# Fitting a nanobody to a Vibrio cholerae lipoprotein

A tyrosine stands where a strand gives way to a loop, the last of three alternating tyrosines at this site on the target, a J517_1871 family lipoprotein from Vibrio cholerae. All structures and binding effects here are computed, not measured.

Target sequence: MKQLSLLGILIALGGCASPIDDVLNNRFSQIQAQPVPVALVGTWVGSVGPYLVTMQFGEDGKGTYHYTYLGTPIVQQTKYSSGEVFVEDGTRILVIDAKAQAITVKSPHGGDAFILNRE

Starting nanobody: EVQLVESGGGVVQPGGSLRLSCAASGFNISGYPMAWYRQAAGIERELIASIIYRGKLLYVDSVKGRFTISRDNSENTMYLQMNSLRAEDTGLYYCARPFVPFHFYIYWGQGTLVTVSS

The predicted pose of the binder on its target:
């Protein structure tokens, strides 16, 4: 139900689902982390707008996501499921391409894609 | 629709105090980093204080010890208590929901004016 139902439901419910809705309807506790493809396991670093972002994926689909805000590290847990990363605060991130040394990620709500390089 | 409405600005003498309010609608402030910015005439807005993930409070050096940021989640309102005000604190004060990676766009209030003069 997750990928097709979420996409269908979001489109049907208004076609205007936004990042704000993800945080308001935070589903992180309800997501069951799934194993990641072997190529995705590890640590990935890159710029997302003005932020240097680090994402780490473990084999079981649990991981971390971190950046620095006003000199303070912000570290949150993540869960991977079917090409999507769910962050503890409700943020959703799509992994739209994965190569040996780089992955491409973006918001499911549109906007720019970002490249994270393997550490 | 996300809206942020500031209030509480005014004219105060040096050494005085003011409390600013930022009423939020269209989202719960408890789930987001929230911030106060100020803009003096002729310069860019500067970040002065923020509430970040898990409620940690951050301040720039020029306001530490004088300003206190807080929020009341039941009223969906953020506050800035400003004590020991100085002439250089004069400016237009904005509350904001700042940009963070992947998810957030910055939203601004319209601002509330603080004038510190003798």
């Amino acid at each position: 139900m997750k990928q097709l139902s979420l996409l269908g439901i979001l489109i049907a419910l208004g076609g205007c689902a936004s990042p704000i809705d993800d945080v308001l309807n935070n589903r992180f506790s309800q997501i069951q982390a799934q194993p990641v493809p072997v190529a995705l396991v590890g640590t990935w670093v890159g710029s997302v707008g003005p932020y240097l972002v680090t994402m780490q994926f473990g084999e079981d689909g649990k991981g971390t996501y971190h950046y620095t805000y006003l000199g303070t590290p912000i570290v949150q847990q993540t869960k991977y499921s079917s090409g999507e990363v769910f962050v503890e605060d409700g943020t959703r991130i799509l992994v739209i391409d994965a190569k040996a040394q780089a992955i491409t990620v973006k918001s499911p709500h549109g906007g720019d894609a970002f490249i994270l390089n393997r550490e | 629709e996300v809206q942020l409405v500031e209030s509480g600005g005014g004219v105060v003498q040096p050494g005085g105090s003011l409390r600013l309010s930022c009423a939020a609608s269209g989202f719960n402030i408890s789930g987001y980093p929230m911030a106060w910015y100020r803009q003096a005439a002729g310069i860019e807005r500067e970040l002065i204080a923020s509430i970040i993930y898990r409620g940690k409070l951050l301040y720039v050096d020029s306001v530490k010890g004088r300003f206190t940021i807080s929020r009341d989640n039941s009223e969906n309102t953020m506050y800035l208590q400003m004590n020991s005000l100085r002439a250089e604190d004069t400016g237009l004060y904005y509350c904001a929901r700042p940009f963070v990676p992947f998810h957030f766009y910055i939203y601004w209030g319209q601002g509330t004016l603080v004038t510190v003069s003798s």

Numbering runs sequentially along each chain, without an antibody scheme. Every mutation is in the binder, and each variant is made from the best design so far, the incumbent. The starting nanobody has no reliably modelled position on the target.

1. Would you expect P98L and F102E to help this binder engage the target? Prediction: no, they should hinder it. The CDR3 loop loses a rigid proline and trades an aromatic ring for a negative charge. Neither design docks reliably, so contacts cannot explain the decline.

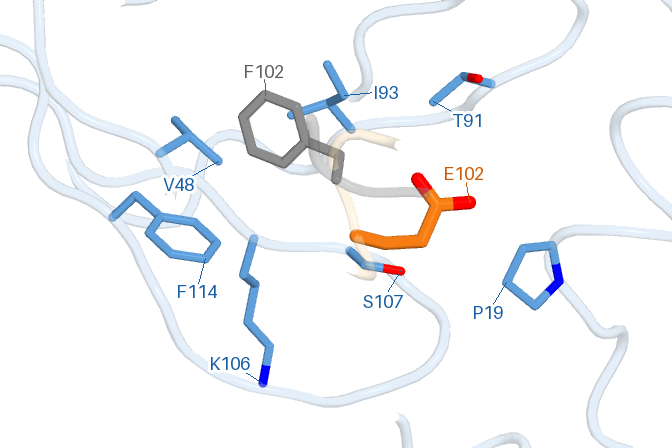
F102E near target V48, I93 and F114, with the old side chain gray, the new one orange and target residues blue. Throughout, dashed lines are the polar contacts of just the one model drawn; a bond that most other predictions lack is treated as absent in the text.

2. Rank P101I plus H103I against the incumbent: which binds more strongly? Prediction: the incumbent. Two isoleucines make CDR3 more hydrophobic, but the binder still finds no definite placement, and the cause of the loss stays open.

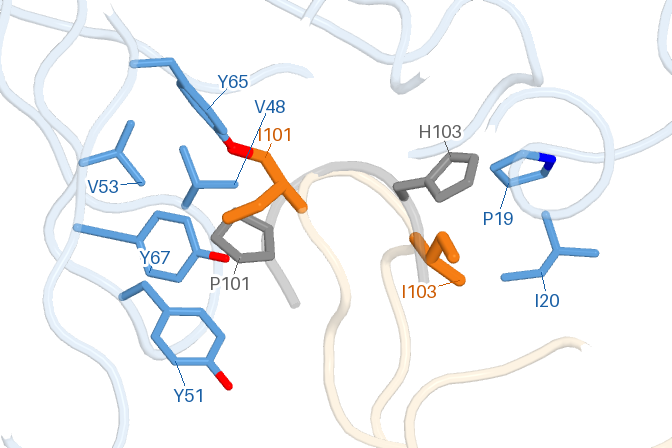
P101I and H103I near target V48, Y51, Y65 and Y67.

3. Do Y53N, P98W and H103Q improve binding, or are they a liability? Prediction: a liability. CDR2 loses a ring while CDR3 gains a bulky tryptophan and an amide. There are no dependable contacts to interpret, and the starting design stays.

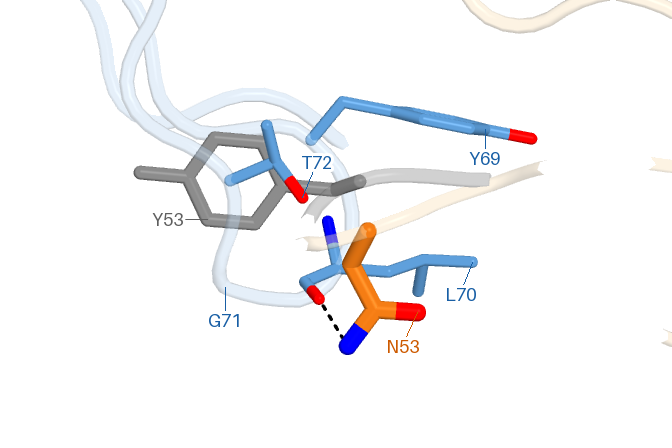
Y53N near target Y69, L70 and T72, with the old binder laid onto the new pose.

4. Does the variant with G31L, P33I and H103Q outperform the incumbent? Prediction: yes, and it becomes the incumbent. A defined pose now appears. In CDR1, L31 rests on the target's helical V23 and I33 on its Y69, while Q103 in CDR3 grazes target T91. The new aliphatic side chains plausibly provide hydrophobic footholds, although no single mutation can take the credit.

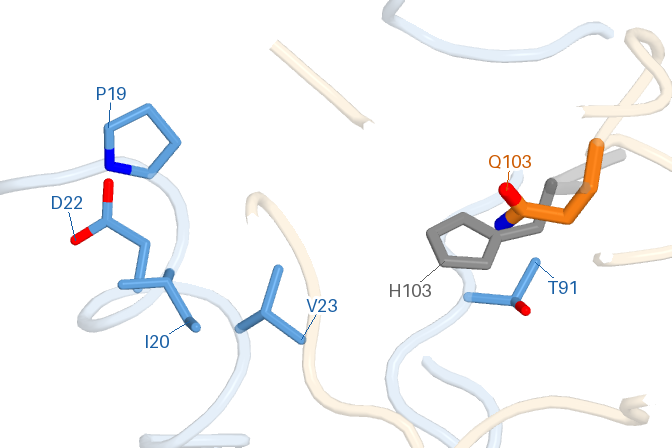
H103Q near target I20, V23 and T91.

5. What is the verdict on P101A with F102I? Prediction: strongly detrimental. In the incumbent's CDR3, P101 nestles among target V48, Y51, V53 and Y67, and F102 lies against target V48, Y65, I93, V105 and K106. With both rings gone, the pose becomes uncertain, probably because the smaller side chains underfill this largely hydrophobic surface.

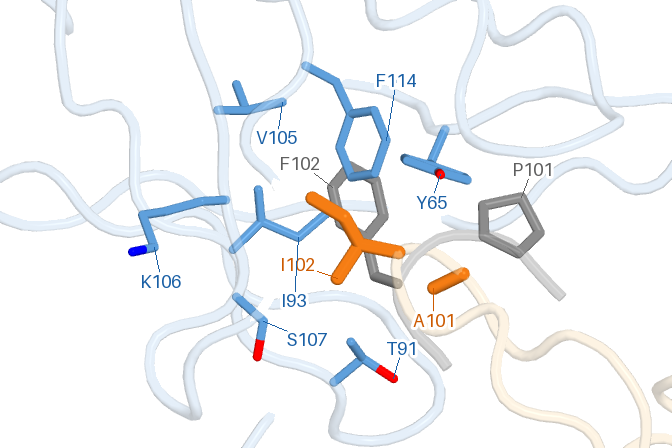
F102I and P101A near target Y65, I93, V105 and F114.

6. Are N28I, Y53L and V100W together an improvement or a regression? Prediction: a large regression. Binder Y53 normally meets target Q76, E88 and D89, hydrogen bonding to E88 as a leucine side chain cannot. Binder N28 only brushes target V23, and V100 brushes target Y51 and Y67. Tryptophan may crowd those tyrosines, but the variant has no trustworthy pose to confirm it.

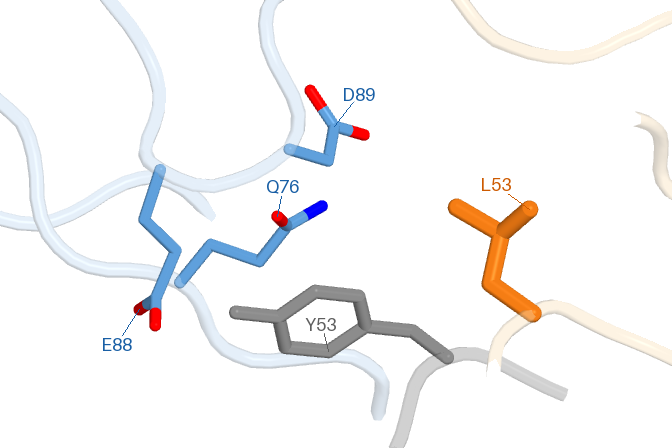
Y53L near target Q76, E88 and D89.

7. Should Y53H and F102W help the binder engage? Prediction: no, they should hinder engagement. Both positions remain aromatic, yet the defined pose is lost. Histidine may fall short of target E88, or tryptophan may be too large for the space beside target Y65 and I93.

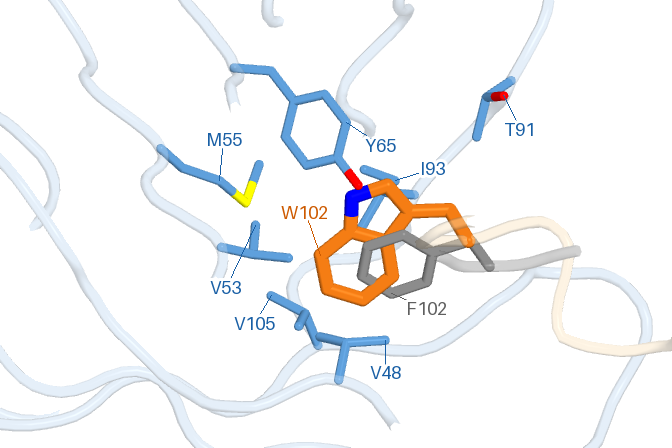
F102W near target V48, Y65, I93 and V105.

8. Which binds more strongly, Y53H with Y105K or the incumbent? Prediction: they look equivalent, and the incumbent stays. H53 loses the hydrogen bond to target E88 and merely skims target I74, Q76 and D89. Binder position 105, in CDR3, has no lasting contact in either form. The bond therefore seems dispensable, which casts suspicion on F102W in the previous variant.

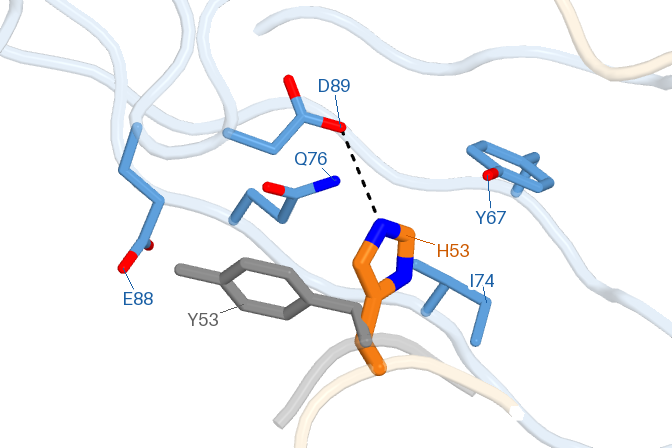
Y53H near target I74, Q76, E88 and D89.

9. Are V100F, F102W and I106Y an asset or a liability? Prediction: a severe liability. All three enlarge CDR3 side chains, and reliable docking disappears. Binder V100 and I106 make only glancing contacts beforehand, the latter with target Q3, whereas F102 is already well surrounded. Overcrowding is a reasonable inference.

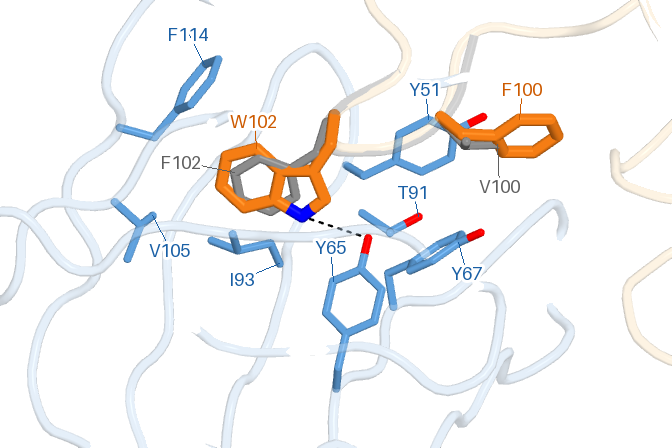
F102W and V100F near target Y51, Y65, Y67 and F114.

10. Does the variant with I52V and L58I outperform the incumbent? Prediction: yes, and both CDR2 mutations carry forward. V52 keeps its predecessor's contacts with target Y69 and I74, while I58 adds target Y69 to the existing L70 contact. The pose shifts: binder I33 reaches target Y67, and binder Y32 replaces Y53 against target D89, hydrogen bonding to its backbone. Small changes in shape seem to reseat the neighbouring loop too.

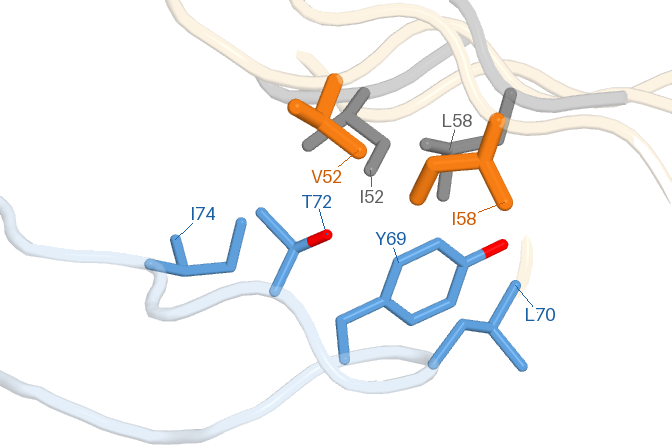
I52V and L58I near target Y69, L70 and I74.

11. What is the verdict on P101M with F102I? Prediction: strongly detrimental. The incumbent's P101 now supplements its packing with a backbone hydrogen bond to target Y65, and F102 also reaches target F114. The replacements are hydrophobic but yield no dependable pose, suggesting that ring shape or loop rigidity matters here.

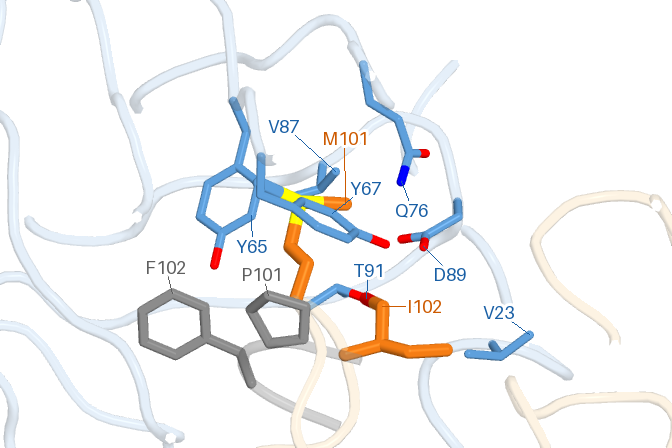
P101M and F102I near target Y65, Y67 and T91.

12. Is I33T with V52I an improvement or a regression? Prediction: a large regression. Binder I33 lies against target Y67, Y69 and I74, whereas the smaller, polar threonine scarcely reaches Y69. Position 52 keeps its partners. The binder shifts, gaining some contacts but parting its F27 from target V23 and its Y32 from target D89. Since an earlier incumbent accommodates I52, threonine is the likelier cause.

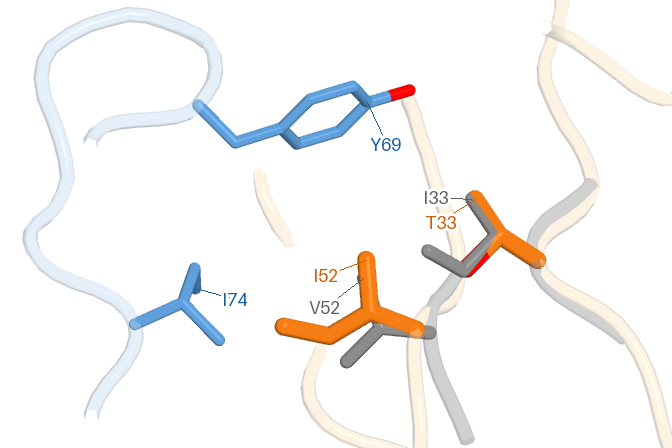
V52I and I33T near target Y69 and I74, with the old binder laid onto the new pose.

13. Would you expect R54L and I58M to aid engagement? Prediction: no, they should hinder it greatly. In CDR2, L54 loses arginine's faint contact with target E88, and M58 keeps target L70 but exchanges Y69 for T72. As the pose moves, binder S50 loses its hydrogen bond to target Y69, and I33 leaves target Y67. A loosened grip on these tyrosines may explain the drop.

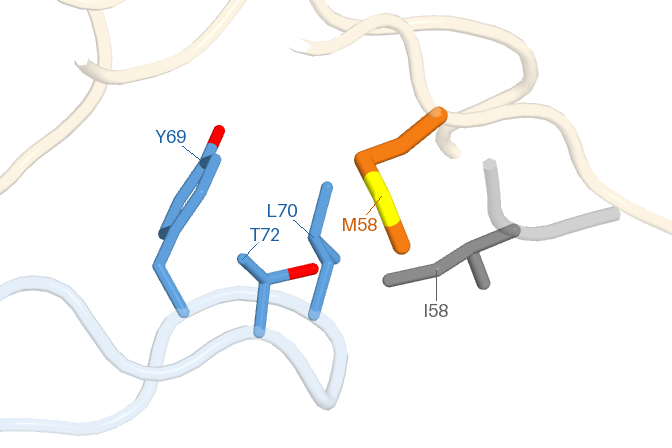
I58M near target Y69, L70 and T72.

14. Rank F27K plus L31I against the incumbent: which binds more strongly? Prediction: the variant, which takes over. Local contacts do not explain this. K27 trades packing on target V23 for a light touch on L24 and N25, and I31 loses leucine's faint contacts. The benefit may arise elsewhere: binder R97 meets target I20 and forms a salt bridge with D89, and binder V100 reaches target Y69. Meanwhile, binder Y32 loses its hydrogen bond to target D89.

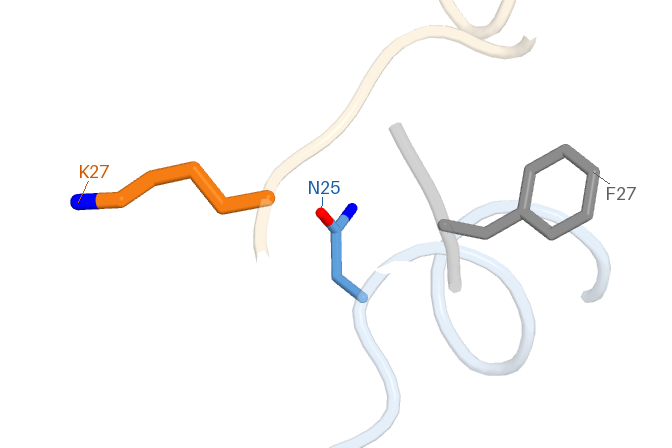
F27K near target N25, with the old binder laid onto the new pose.

15. Do N28T and Y53N improve binding, or are they a liability? Prediction: they improve it, and both are kept. Neither new residue holds a steady contact, so a light touch on target L24 and the hydrogen bond to target E88 vanish. Binder R97 also loses its salt bridge, while Y32 gains target Q76. These contacts leave the gain largely unexplained.

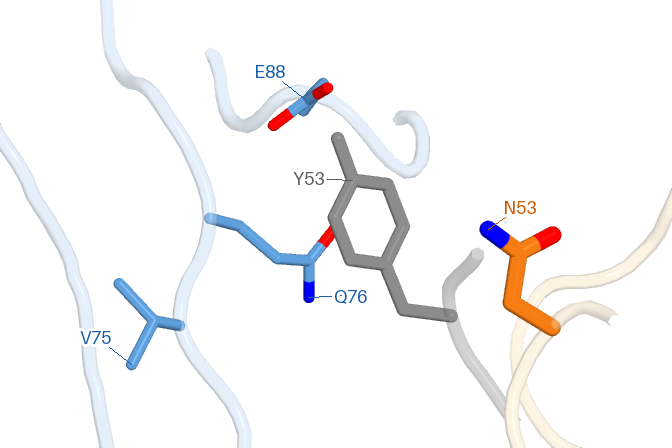
Y53N near target V75, Q76 and E88.

16. Does the variant with I29V and P98N outperform the incumbent? Prediction: no, it falls far short. The shorter V29 in CDR1 no longer reaches target L24, and N98 in CDR3 replaces proline's packing against target Y69 with a hydrogen bond. Binder Y32 also leaves target Q76. The new bond apparently cannot repay the lost nonpolar contact and, perhaps, loop stiffness.

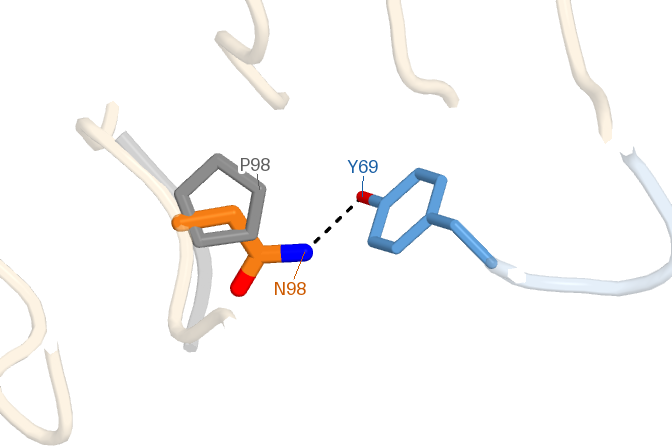
P98N beside target Y69.

17. What is the verdict on P101A with F104G? Prediction: detrimental. A101 touches target Y65 and keeps the backbone hydrogen bond to it, but gives up proline's seat among target V48, Y51, V53 and Y67. G104 loses phenylalanine's contacts with target V48 and F114. The pose shifts, drawing binder F99 away from target P50 and Y51. Removing both rings probably leaves this hydrophobic face poorly covered.

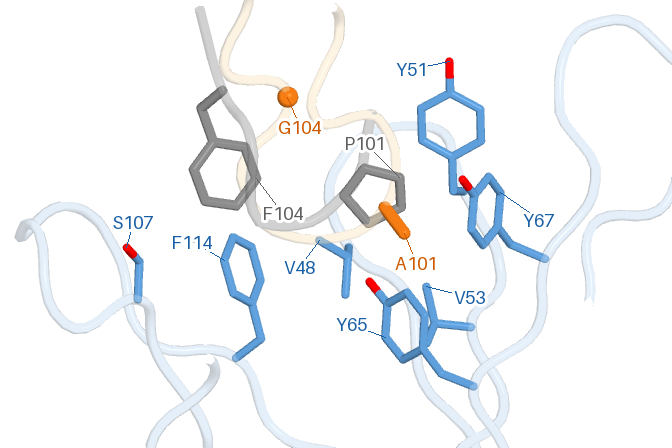
P101A and F104G near target V48, Y51, Y65 and F114.

The best design is variant 15, predicted to bind far better than the start and modelled with a confident interface. It carries F27K, N28T, G31I, P33I, I52V, Y53N, L58I and H103Q.

Final sequence: EVQLVESGGGVVQPGGSLRLSCAASGKTISIYIMAWYRQAAGIERELIASIVNRGKLIYVDSVKGRFTISRDNSENTMYLQMNSLRAEDTGLYYCARPFVPFQFYIYWGQGTLVTVSS

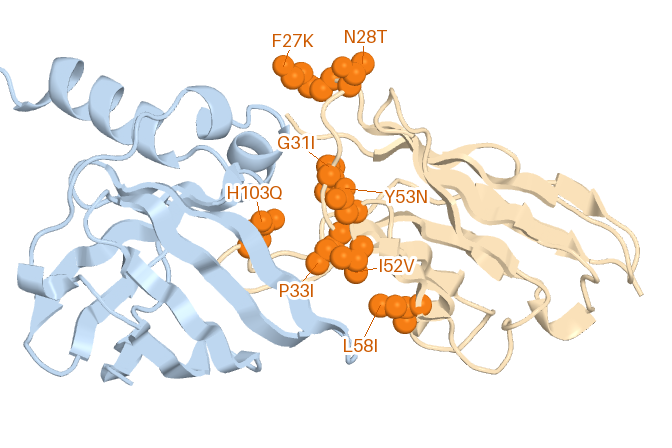
The final complex, with the target pale blue, the binder pale orange and side chains that differ from the start as orange spheres.

What does this target want from a binder? The predictions favor compact hydrophobic side chains around target Y69: branched I33, V52, I58 and V100, together with P98 and a hydrogen bond from S50. Across the strand surface bearing target V48, Y51, Y65 and F114, they favor the binder's CDR3 rings, F99, P101, F102 and F104. In the final model, aliphatic binder I29 and I31 cover the helix at target L24, while polar K27 and Q103 hydrogen bond to target N25 and T91 respectively.

The predictions disfavor combinations that remove the CDR3 rings, enlarge binder positions 100 and 102, or put polar residues at 33 and 98. Because mutations come in groups, these lessons about single positions remain inferences. Overall, the models favor preserving close nonpolar fit over keeping a hydrogen bond or salt bridge to target E88 or D89.